# Side-chain changes in a minibinder for a Rhizobiaceae LPS-assembly lipoprotein

The target was an LPS-assembly lipoprotein from Rhizobiaceae. Its site centered on two helical stretches, with a strand and several loops alongside, and the 67-residue minibinder faced it mainly with β-strands. All structures and binding outcomes here were computed, and none was measured.

Target sequence: MSSDSRNIISRRGVLLGTMGLLGGLAGCQVRPLYSEAKGTRHLMASIAFSDAGSRVGQVVRNRLIFLAAGGQGEPSNPEYIVTLNVSSTTTEVLPVQSTNSMTGGRVVVRGDYTLKKAKEGTVIRIAHRQSVALLDYPGQEFAKLRAIRDAENRAANELAELISADLAAILTR

Starting binder: EIYIFDTPNYIEVYIRKDDIIYIFDLMKGPSGKYVMYVEIDDSLGNTKKIEKISKEEFIEIVKKELQ

Backbone model:
């Protein structure tokens, strides 16, 4: 009885260790952030991100802070500052025969960022990234507006992952 | 006409009055604090205005539209 409980606890610990190990082994094709965790995680946690000016910008910023620092939140004494400007554009894609059929939508979320050293103000990188999400337009007006916002959220989260990967790559040289 | 989306991460309220659509977003930041935005669209879906608003401004707009 008690050995089964110990085995269950032991297996959960081994499973977590195994996932970490597998992450490291997967680094040959795409190096996961885990394989360079000591230096990269510390540096990423030291980044402060500029305030957002829009809903979509807030989604990107929230995701970036999570990816950079996890539950630790924003640094009180950052080593790096990222200034970020986010914009969103939605384009309709109409069917060839426009009837009661659903039209499509294409959302592009763009981010222009500047990475700099906090104390010296030295600019390390200026870059542009973007992400695209597709959607189908529902017939109801409010549902359509909601679907656009969901696509914006999807593209914004993906944009944050792209920028996070950029920052990790830059900071690990 | 009022329409509410409630999700784990934010609350979205759509208010249509005449040919104007107000869309309010109450978004939860990483610190757990809420940030509030309003978007004002026309009946064709064109965005006329997007701004960050205070809690007081949100309450005032909702009160006005519920009259």
């Amino acid at each position: 009885m008690s050995s089964d409980s110990r085995n269950i606890i032991s297996r959960r610990g081994v499973l977590l260790g195994t996932m970490g190990l597998l992450g490291g082994l997967a680094g040959c094709q795409v190096r996961p952030l885990y394989s360079e965790a000591k230096g990269t995680r510390h540096l990423m946690a030291s980044i402060a991100f500029s305030d957002a000016g829009s809903r979509v910008g807030q989604v990107v910023r929230n995701r970036l802070i999570f990816l950079a620092a996890g539950g630790q939140g924003e640094p009180s004494n950052p080593e790096y500052i990222v200034t970020l400007n986010v914009s969103s554009t939605t384009t309709e894609v109409l069917p060839v025969q426009s009837t009661n059929s659903m039209t499509g939508g294409r959302v592009v979320v763009r981010g222009d960022y500047t990475l700099k050293k906090a104390k010296e103000g030295t600019v390390i990188r200026i870059a542009h990234r973007q992400s695209v999400a597709l959607l189908d337009y529902p017939g109801q007006e409010f549902a359509k507006l909601r679907a656009i916002r969901d696509a914006e959220n999807r593209a914004a989260n993906e944009l944050a992952e792209l920028i996070s990967a950029d920052l990790a790559a830059i900071l690990t040289r | 006409e009022i329409y509410i989306f409630d999700t784990p991460n934010y609350i979205e309220v759509y208010i249509r009055k005449d040919d104007i659509i107000y869309i309010f977003d109450l978004m939860k930041g990483p610190s757990g604090k809420y940030v509030m935005y309003v978007e004002i669209d026309d009946s064709l879906g064109n965005t006329k205005k997007i701004e960050k608003i205070s809690k007081e401004e949100f309450i005032e707009i909702v009160k006005k539209e519920l009259q």

One target helix presented Arg55, Gln58, Asn62 and Ile65, just beyond a loop containing Ala52, Gly53 and Ser54. The other presented Glu141, Phe142, Leu145, Arg146 and Arg149. Every replacement was made in the binder, on the current lead, which at first was the starting design.

## The Arg55 helix and the Leu145 patch

Predicted affinity following Pro30Leu and Tyr37Leu was lower. The binder's loop residue Pro30 had rested against target Asn62 and Ile65, while Tyr37, on strand 4, had covered target Ser54, Arg55 and Gln58 and hydrogen-bonded to Gln58. The variant could not be placed reliably on the target. Losing either the rigid proline or the broad ring could have been responsible.

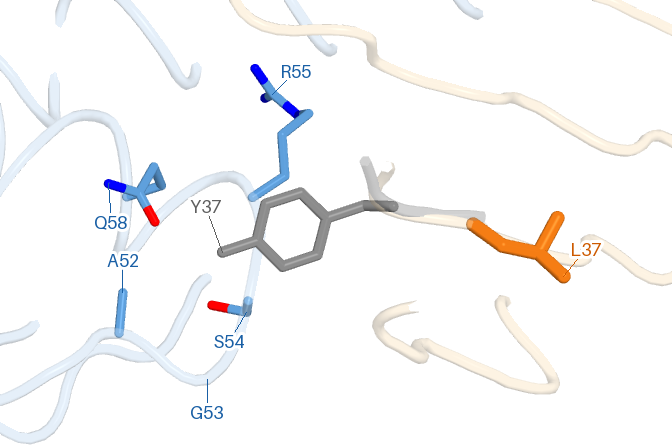
Tyr37Leu laid onto the earlier pose near target Ser54, Arg55 and Gln58, with the old side chain gray, the new one orange and target residues blue. In every panel, a dashed line is a polar contact in that particular model; the discussion ignores those that don't recur across predictions.

The modeled complex suggested that Ser31Gln tightened binding, and it became the current lead. Serine in this loop had made no lasting contact, and glutamine only grazed target Glu74. The binder settled differently, bringing its Val35 against target Gln58 and its Lys49 into a hydrogen bond with the backbone of target Ala52, while some other packing was lost. The benefit may have come from this repositioning.

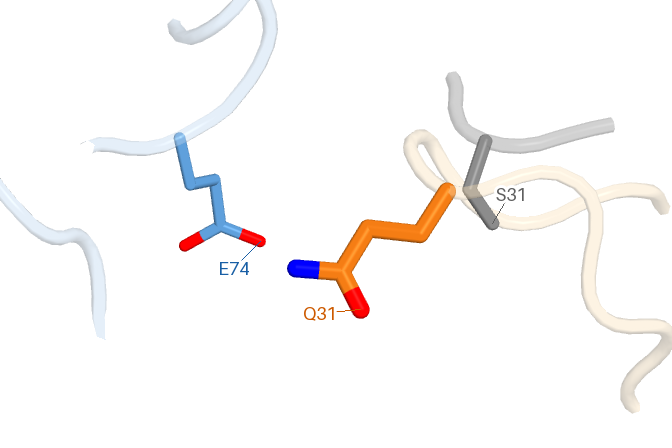
Ser31Gln beside target Glu74.

The variant with Val35Ile and Asp41Tyr was predicted to bind less tightly than the current lead. On strand 4, tyrosine removed an acid from near target Glu141 and reached target Leu145, which looked favorable. However, Ile35 kept little of valine's contact with target Gln58, and the binder moved and lost its hydrogen bond to target Ala52. Neither replacement could be blamed separately.

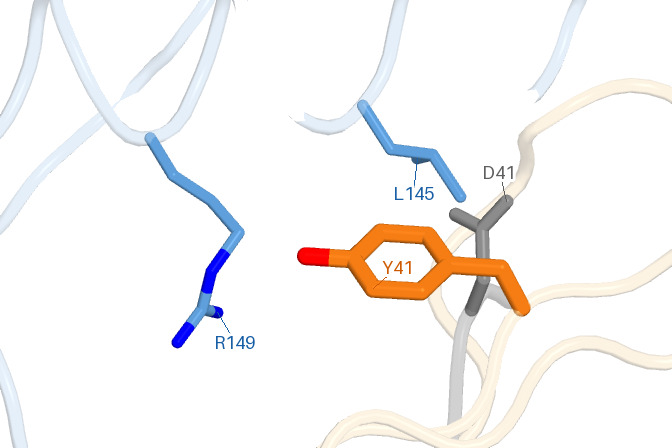
Asp41Tyr with target Leu145 and Arg149.

Computed affinity after Arg16Leu and Met27Leu was essentially unchanged, so neither was kept. On strand 2, Leu16 still touched target Phe142 but gave up arginine's salt bridge to target Glu141. On strand 3, Leu27 preserved methionine's packing against target Arg55 and Gln58 and added Val59. Either the salt bridge was worth little or the added packing offset it.

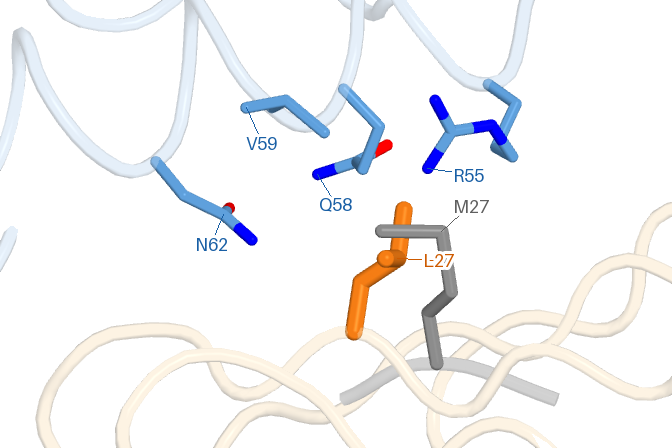
Met27Leu among target Arg55, Gln58, Val59 and Asn62.

In the model, Tyr37Phe with Asp41Ile strengthened binding, and both were carried forward. Phe37 gave up tyrosine's hydrogen bonds but still lay across target Ser54, Arg55 and Gln58, and now reached Gly53. Ile41 replaced a likely repulsion from target Glu141 with nonpolar contact to target Leu145. The binder shifted and lost polar links to target Arg146 and Ala52, so better-matched packing plausibly outweighed them.

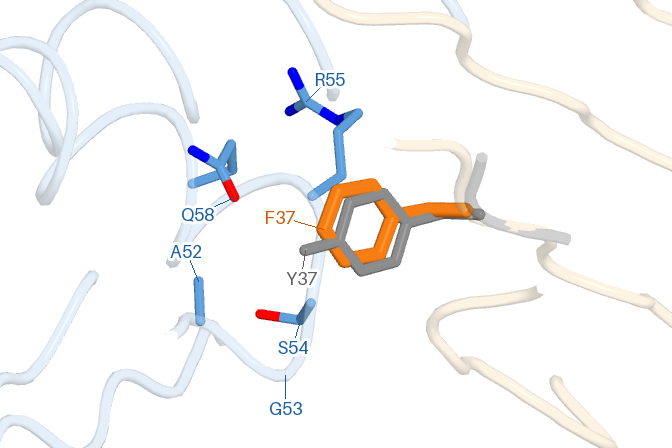
Tyr37Phe against target Gly53, Ser54, Arg55 and Gln58.

The variant carrying Met27Gln and Gln31Glu was expected to bind more weakly. Gln27 met the same target residues as methionine, Arg55 and Gln58, with a more polar side chain. Residue 31, by then resting on target Gly73, became an acid close to target Glu74. Charge repulsion was a reasonable suspect, though the binder also moved and its Val35 and Phe37 lost some packing.

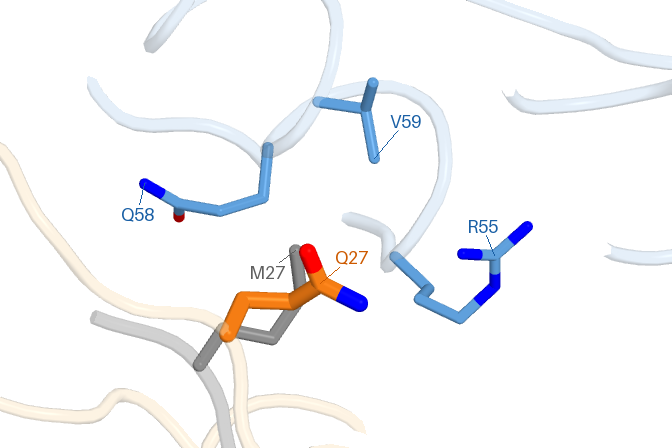
Met27Gln near target Arg55, Gln58 and Val59.

Predicted affinity following Met27Leu and Glu51Met stayed about level, and the lead was retained. Leucine again reproduced methionine's contact with target Arg55 and Gln58. On binder strand 5, Glu51 had only brushed target Gly53, and Met51 found no regular partner. Position 27 thus appeared to accept either nonpolar side chain.

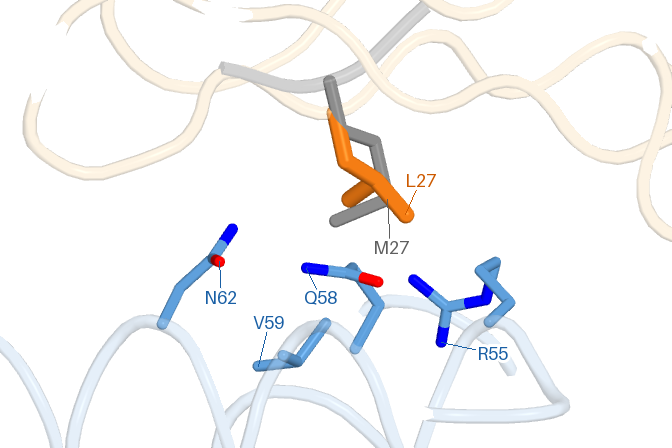
Met27Leu near target Arg55, Gln58, Val59 and Asn62, with the old binder laid onto the new pose.

Modeling indicated that Ile21Asn with Phe37Gln loosened binding greatly. Ile21, on strand 3, had lain against target Glu141, Phe142 and Leu145, while Phe37 had covered target Gly53, Ser54, Arg55 and Gln58. With polar amides at both positions, no dependable complex emerged. Stripping nonpolar surface from both sides of the site at once was the likely cause.

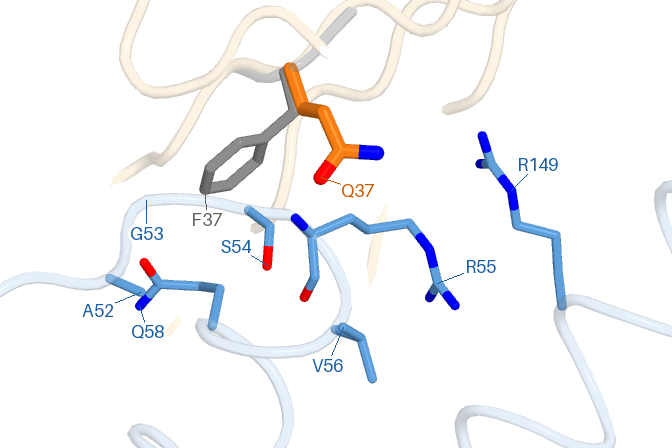
Phe37Gln laid onto the earlier pose, near target Gly53, Ser54, Arg55 and Gln58.

## The face bearing Phe142 and Arg146

The Arg16Gln and Gly29Thr variant was predicted to bind more tightly and became the current lead. Gln16 traded the salt bridge with target Glu141 for contact with target Phe142, again suggesting that the bridge was dispensable. Thr29 lightly touched target Gln58 as well as Asn62, which glycine had already grazed. Threonine may have stiffened strand 3, but the contacts explained little.

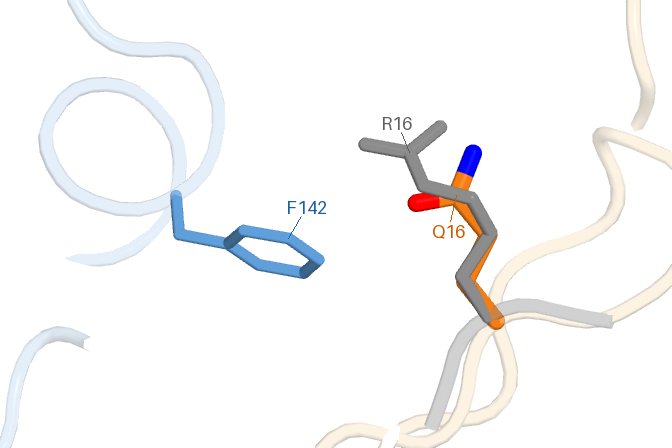
Arg16Gln beside target Phe142, with the old binder laid onto the new pose.

Computed affinity rose with Phe5Tyr and Tyr34Pro, and both were kept. On strand 1, Tyr5 leaned on target Arg146 as phenylalanine had. Position 34, on strand 4, stayed clear of the target before and after. The binder adjusted its position, bringing its Glu1 against target Phe142. An indirect effect on the binder's shape was possible, though the source of the gain remained unclear.

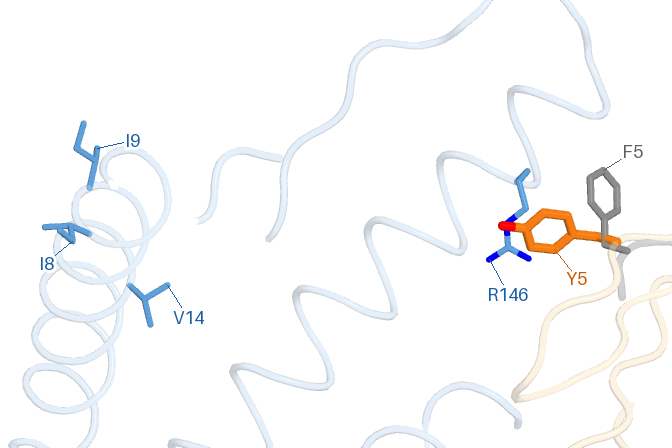
Phe5Tyr with target Arg146, Ile8, Ile9 and Val14.

The modeled complex suggested that Tyr10Glu with Ile61Lys tightened binding, and this pair joined the lead. On strand 2, Tyr10 had merely skimmed target Arg146 and Asn153, whereas Glu10 formed a salt bridge with target Arg55. Position 61, in the binder's helix, stayed away from the target. Binder Tyr3 and Tyr5 gained contacts with target Arg146, and binder Leu44 with target Glu92, while Ile21 and Phe37 lost some packing. An acid suited this arginine-rich site, although its effect was not isolated.

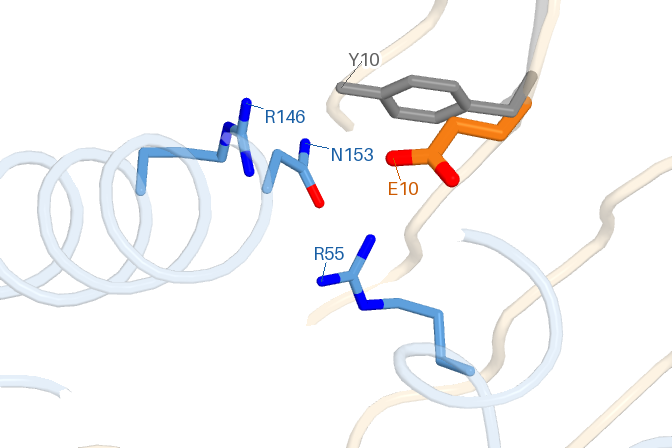
Tyr10Glu among target Arg55, Arg146 and Asn153.

## The arginine cluster and the Thr90 strand

The variant with Glu12Thr and Leu44Lys was predicted to bind less tightly. Glu12, on strand 2, had formed salt bridges with target Arg146 and Arg149, but the short, neutral threonine hardly reached Arg149. Loop residue Leu44 had nestled against target Thr90, Glu92 and Tyr137, and lysine held none of these contacts. Either loss could have accounted for the decline.

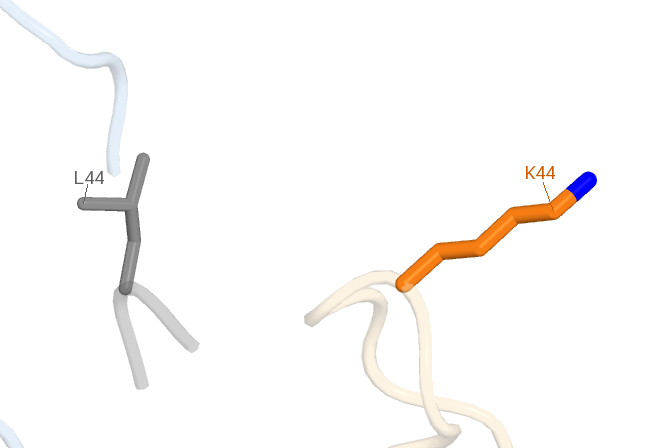
Leu44Lys, with the old binder laid onto the new pose and no target residue close enough to be drawn.

Predicted affinity following Tyr5Glu and Ile50Arg fell sharply, even though both new residues formed salt bridges, Glu5 with target Arg146 and Arg50 with target Glu152. In exchange, the binder lost tyrosine's ring and hydrogen bond at target Arg146, and the strand 5 isoleucine's packing against target Ser54. Its Leu44 also left target Glu92 and Tyr137. Exposed charge pairs apparently could not make up for that fit.

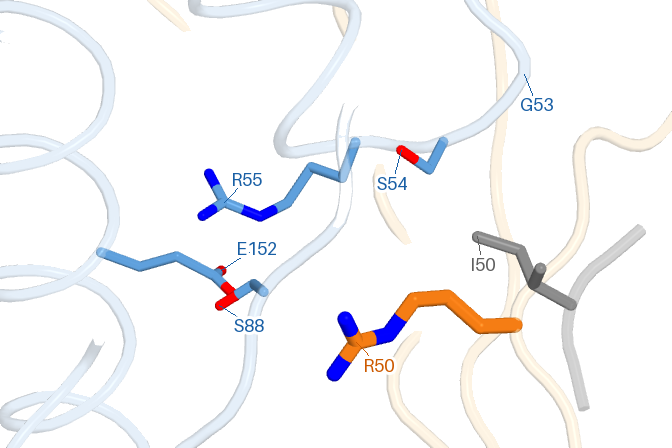
Ile50Arg near target Ser54, Arg55 and Glu152.

In the model, Tyr5Gln with Glu12Trp weakened binding greatly. Gln5 still touched target Arg146 but lacked tyrosine's hydrogen bond. Trp12 spread over target Phe142, Leu145 and Arg149 at the cost of glutamate's salt bridges. Binder Tyr3 and Tyr14 lost contact with target Arg146, and binder Ile21 with target Leu145, so the large indole may have crowded its neighbors while leaving the arginines less well paired.

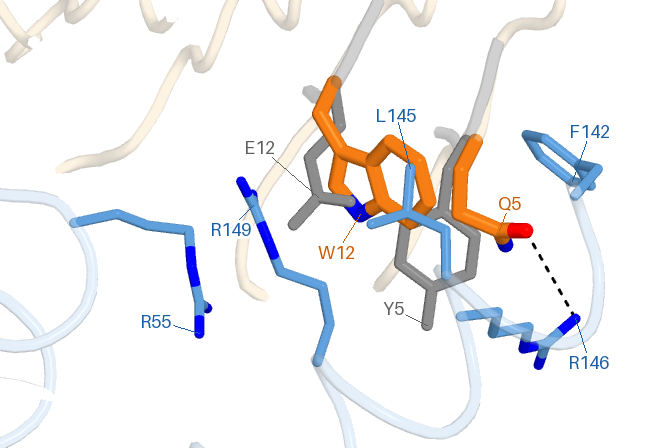
Glu12Trp and Tyr5Gln with target Phe142, Leu145, Arg146 and Arg149.

The Asp42Ser and Leu44Tyr variant was expected to bind more weakly than the current lead. Asp42 had only grazed target Leu145, and serine made no lasting contact. Tyr44 kept none of leucine's packing against target Thr90, Glu92 and Tyr137. As the binder moved, its Asn46 and Lys52 lost hydrogen bonds to the target backbone at Thr90 and Ala52. Like lysine, tyrosine seemed a poorer fit than leucine, though neither was tested alone.

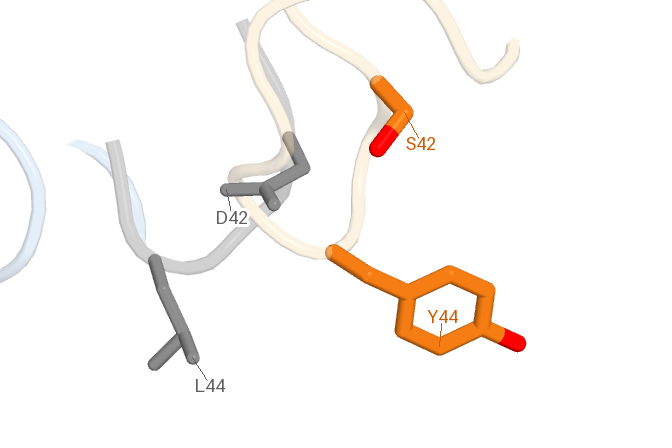
Leu44Tyr and Asp42Ser, with the old binder laid onto the new pose and no target residue near enough to be drawn.

## Contacts along the two target helices

Computed affinity after Tyr14Ser was lower. This strand 2 tyrosine had spanned target Phe142, Leu145 and Arg146, whereas serine reached only Phe142. Binder Tyr3 also lost its packing against target Arg146, and Tyr5 its hydrogen bond. As a lone replacement, this tied the decline to position 14, whose ring probably both covered the helix and supported the neighboring tyrosines.

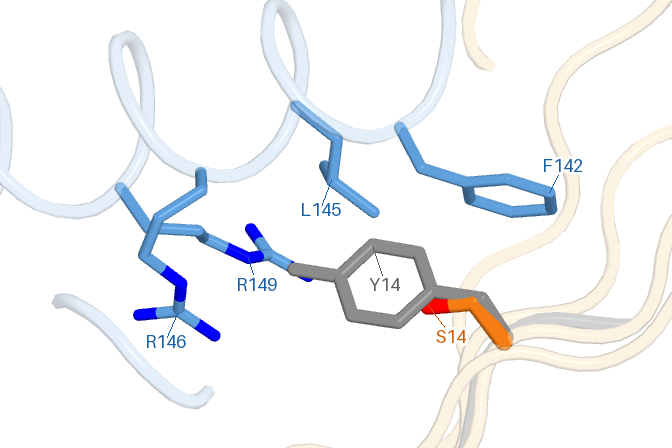
Tyr14Ser facing target Phe142, Leu145, Arg146 and Arg149.

The modeled complex suggested that Glu10Gln with Pro30Ala loosened binding. Neutral Gln10 lost the salt bridge and scarcely touched target Arg55. Ala30 preserved proline's contacts with target Asn62 and Ile65 and added a backbone hydrogen bond to Asn62. Binder Ile41 and Leu44 also lost packing. The missing charge was the more evident explanation, but a more flexible loop could have contributed.

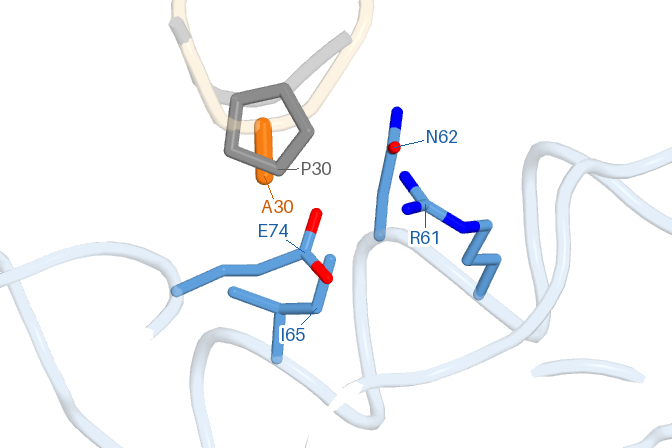
Pro30Ala near target Arg61, Asn62, Ile65 and Glu74.

The Phe37Ala variant was predicted to bind far less tightly. Alanine held none of the ring's contacts with target Gly53, Ser54 and Arg55. The binder shifted, and across the site its Tyr3, Tyr5 and Tyr14 lost some of their contacts with target Arg146 and Leu145 while forming others. The ring therefore appeared to position the whole sheet, consistent with the weaker predictions for the variants that had leucine or glutamine here.

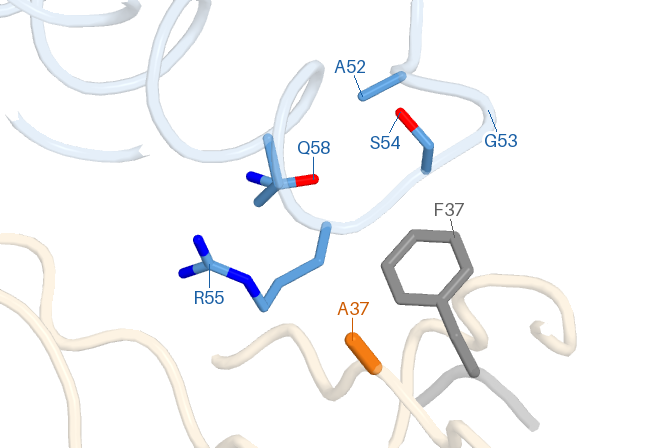
Phe37Ala beside target Gly53, Ser54, Arg55 and Gln58.

## The complex as a whole

The best design overall was the lead formed by adding Tyr10Glu and Ile61Lys. It also carried Phe5Tyr, Arg16Gln, Gly29Thr, Ser31Gln, Tyr34Pro, Tyr37Phe and Asp41Ile. Its interface was modeled with confidence, and it was predicted to bind far more tightly than the starting binder.

Final binder: EIYIYDTPNEIEVYIQKDDIIYIFDLMKTPQGKPVMFVEIIDSLGNTKKIEKISKEEFIEKVKKELQ

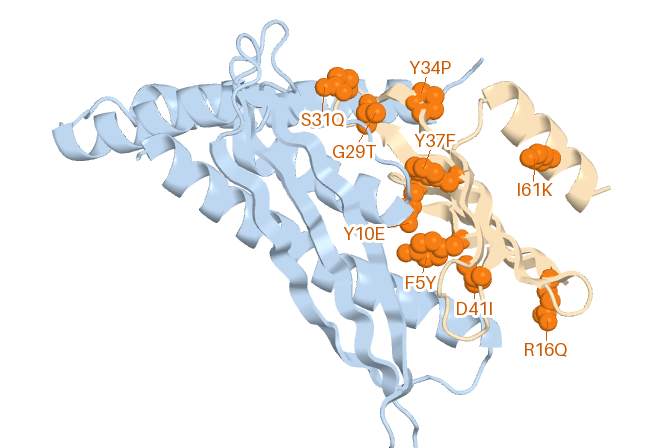
The whole final complex, with the target pale blue, the binder pale orange and side chains that differ from the start shown as orange spheres.

## What the target favored

The predictions favored aromatic rings at binder position 37, over target Gly53, Ser54 and Arg55, and at position 14, over target Phe142, Leu145 and Arg146. Single replacements supported both, most strongly Phe37. Binder Tyr3 and Tyr5 completed the cover around target Arg146.

The remaining preferences rested mostly on paired replacements and were less certain. The predictions favored acids facing the target's arginines, with binder Glu10 at Arg55 and Glu12 at Arg146 and Arg149. Binder Asp25 and Glu39 also paired with target Arg149 but were never varied. Medium-sized nonpolar side chains suited binder positions 21 and 41 at target Leu145, position 27 at target Arg55 and Gln58, position 44 at the Thr90 strand and position 50 at target Ser54. Glutamine was favored over serine at binder position 31.

The predictions argued against shrinking the central rings, neutralizing the acids at binder positions 10 and 12, placing acids beside target Glu74 or Glu141, and putting lysine or tyrosine at binder position 44. They also disfavored giving up close packing to gain new salt bridges.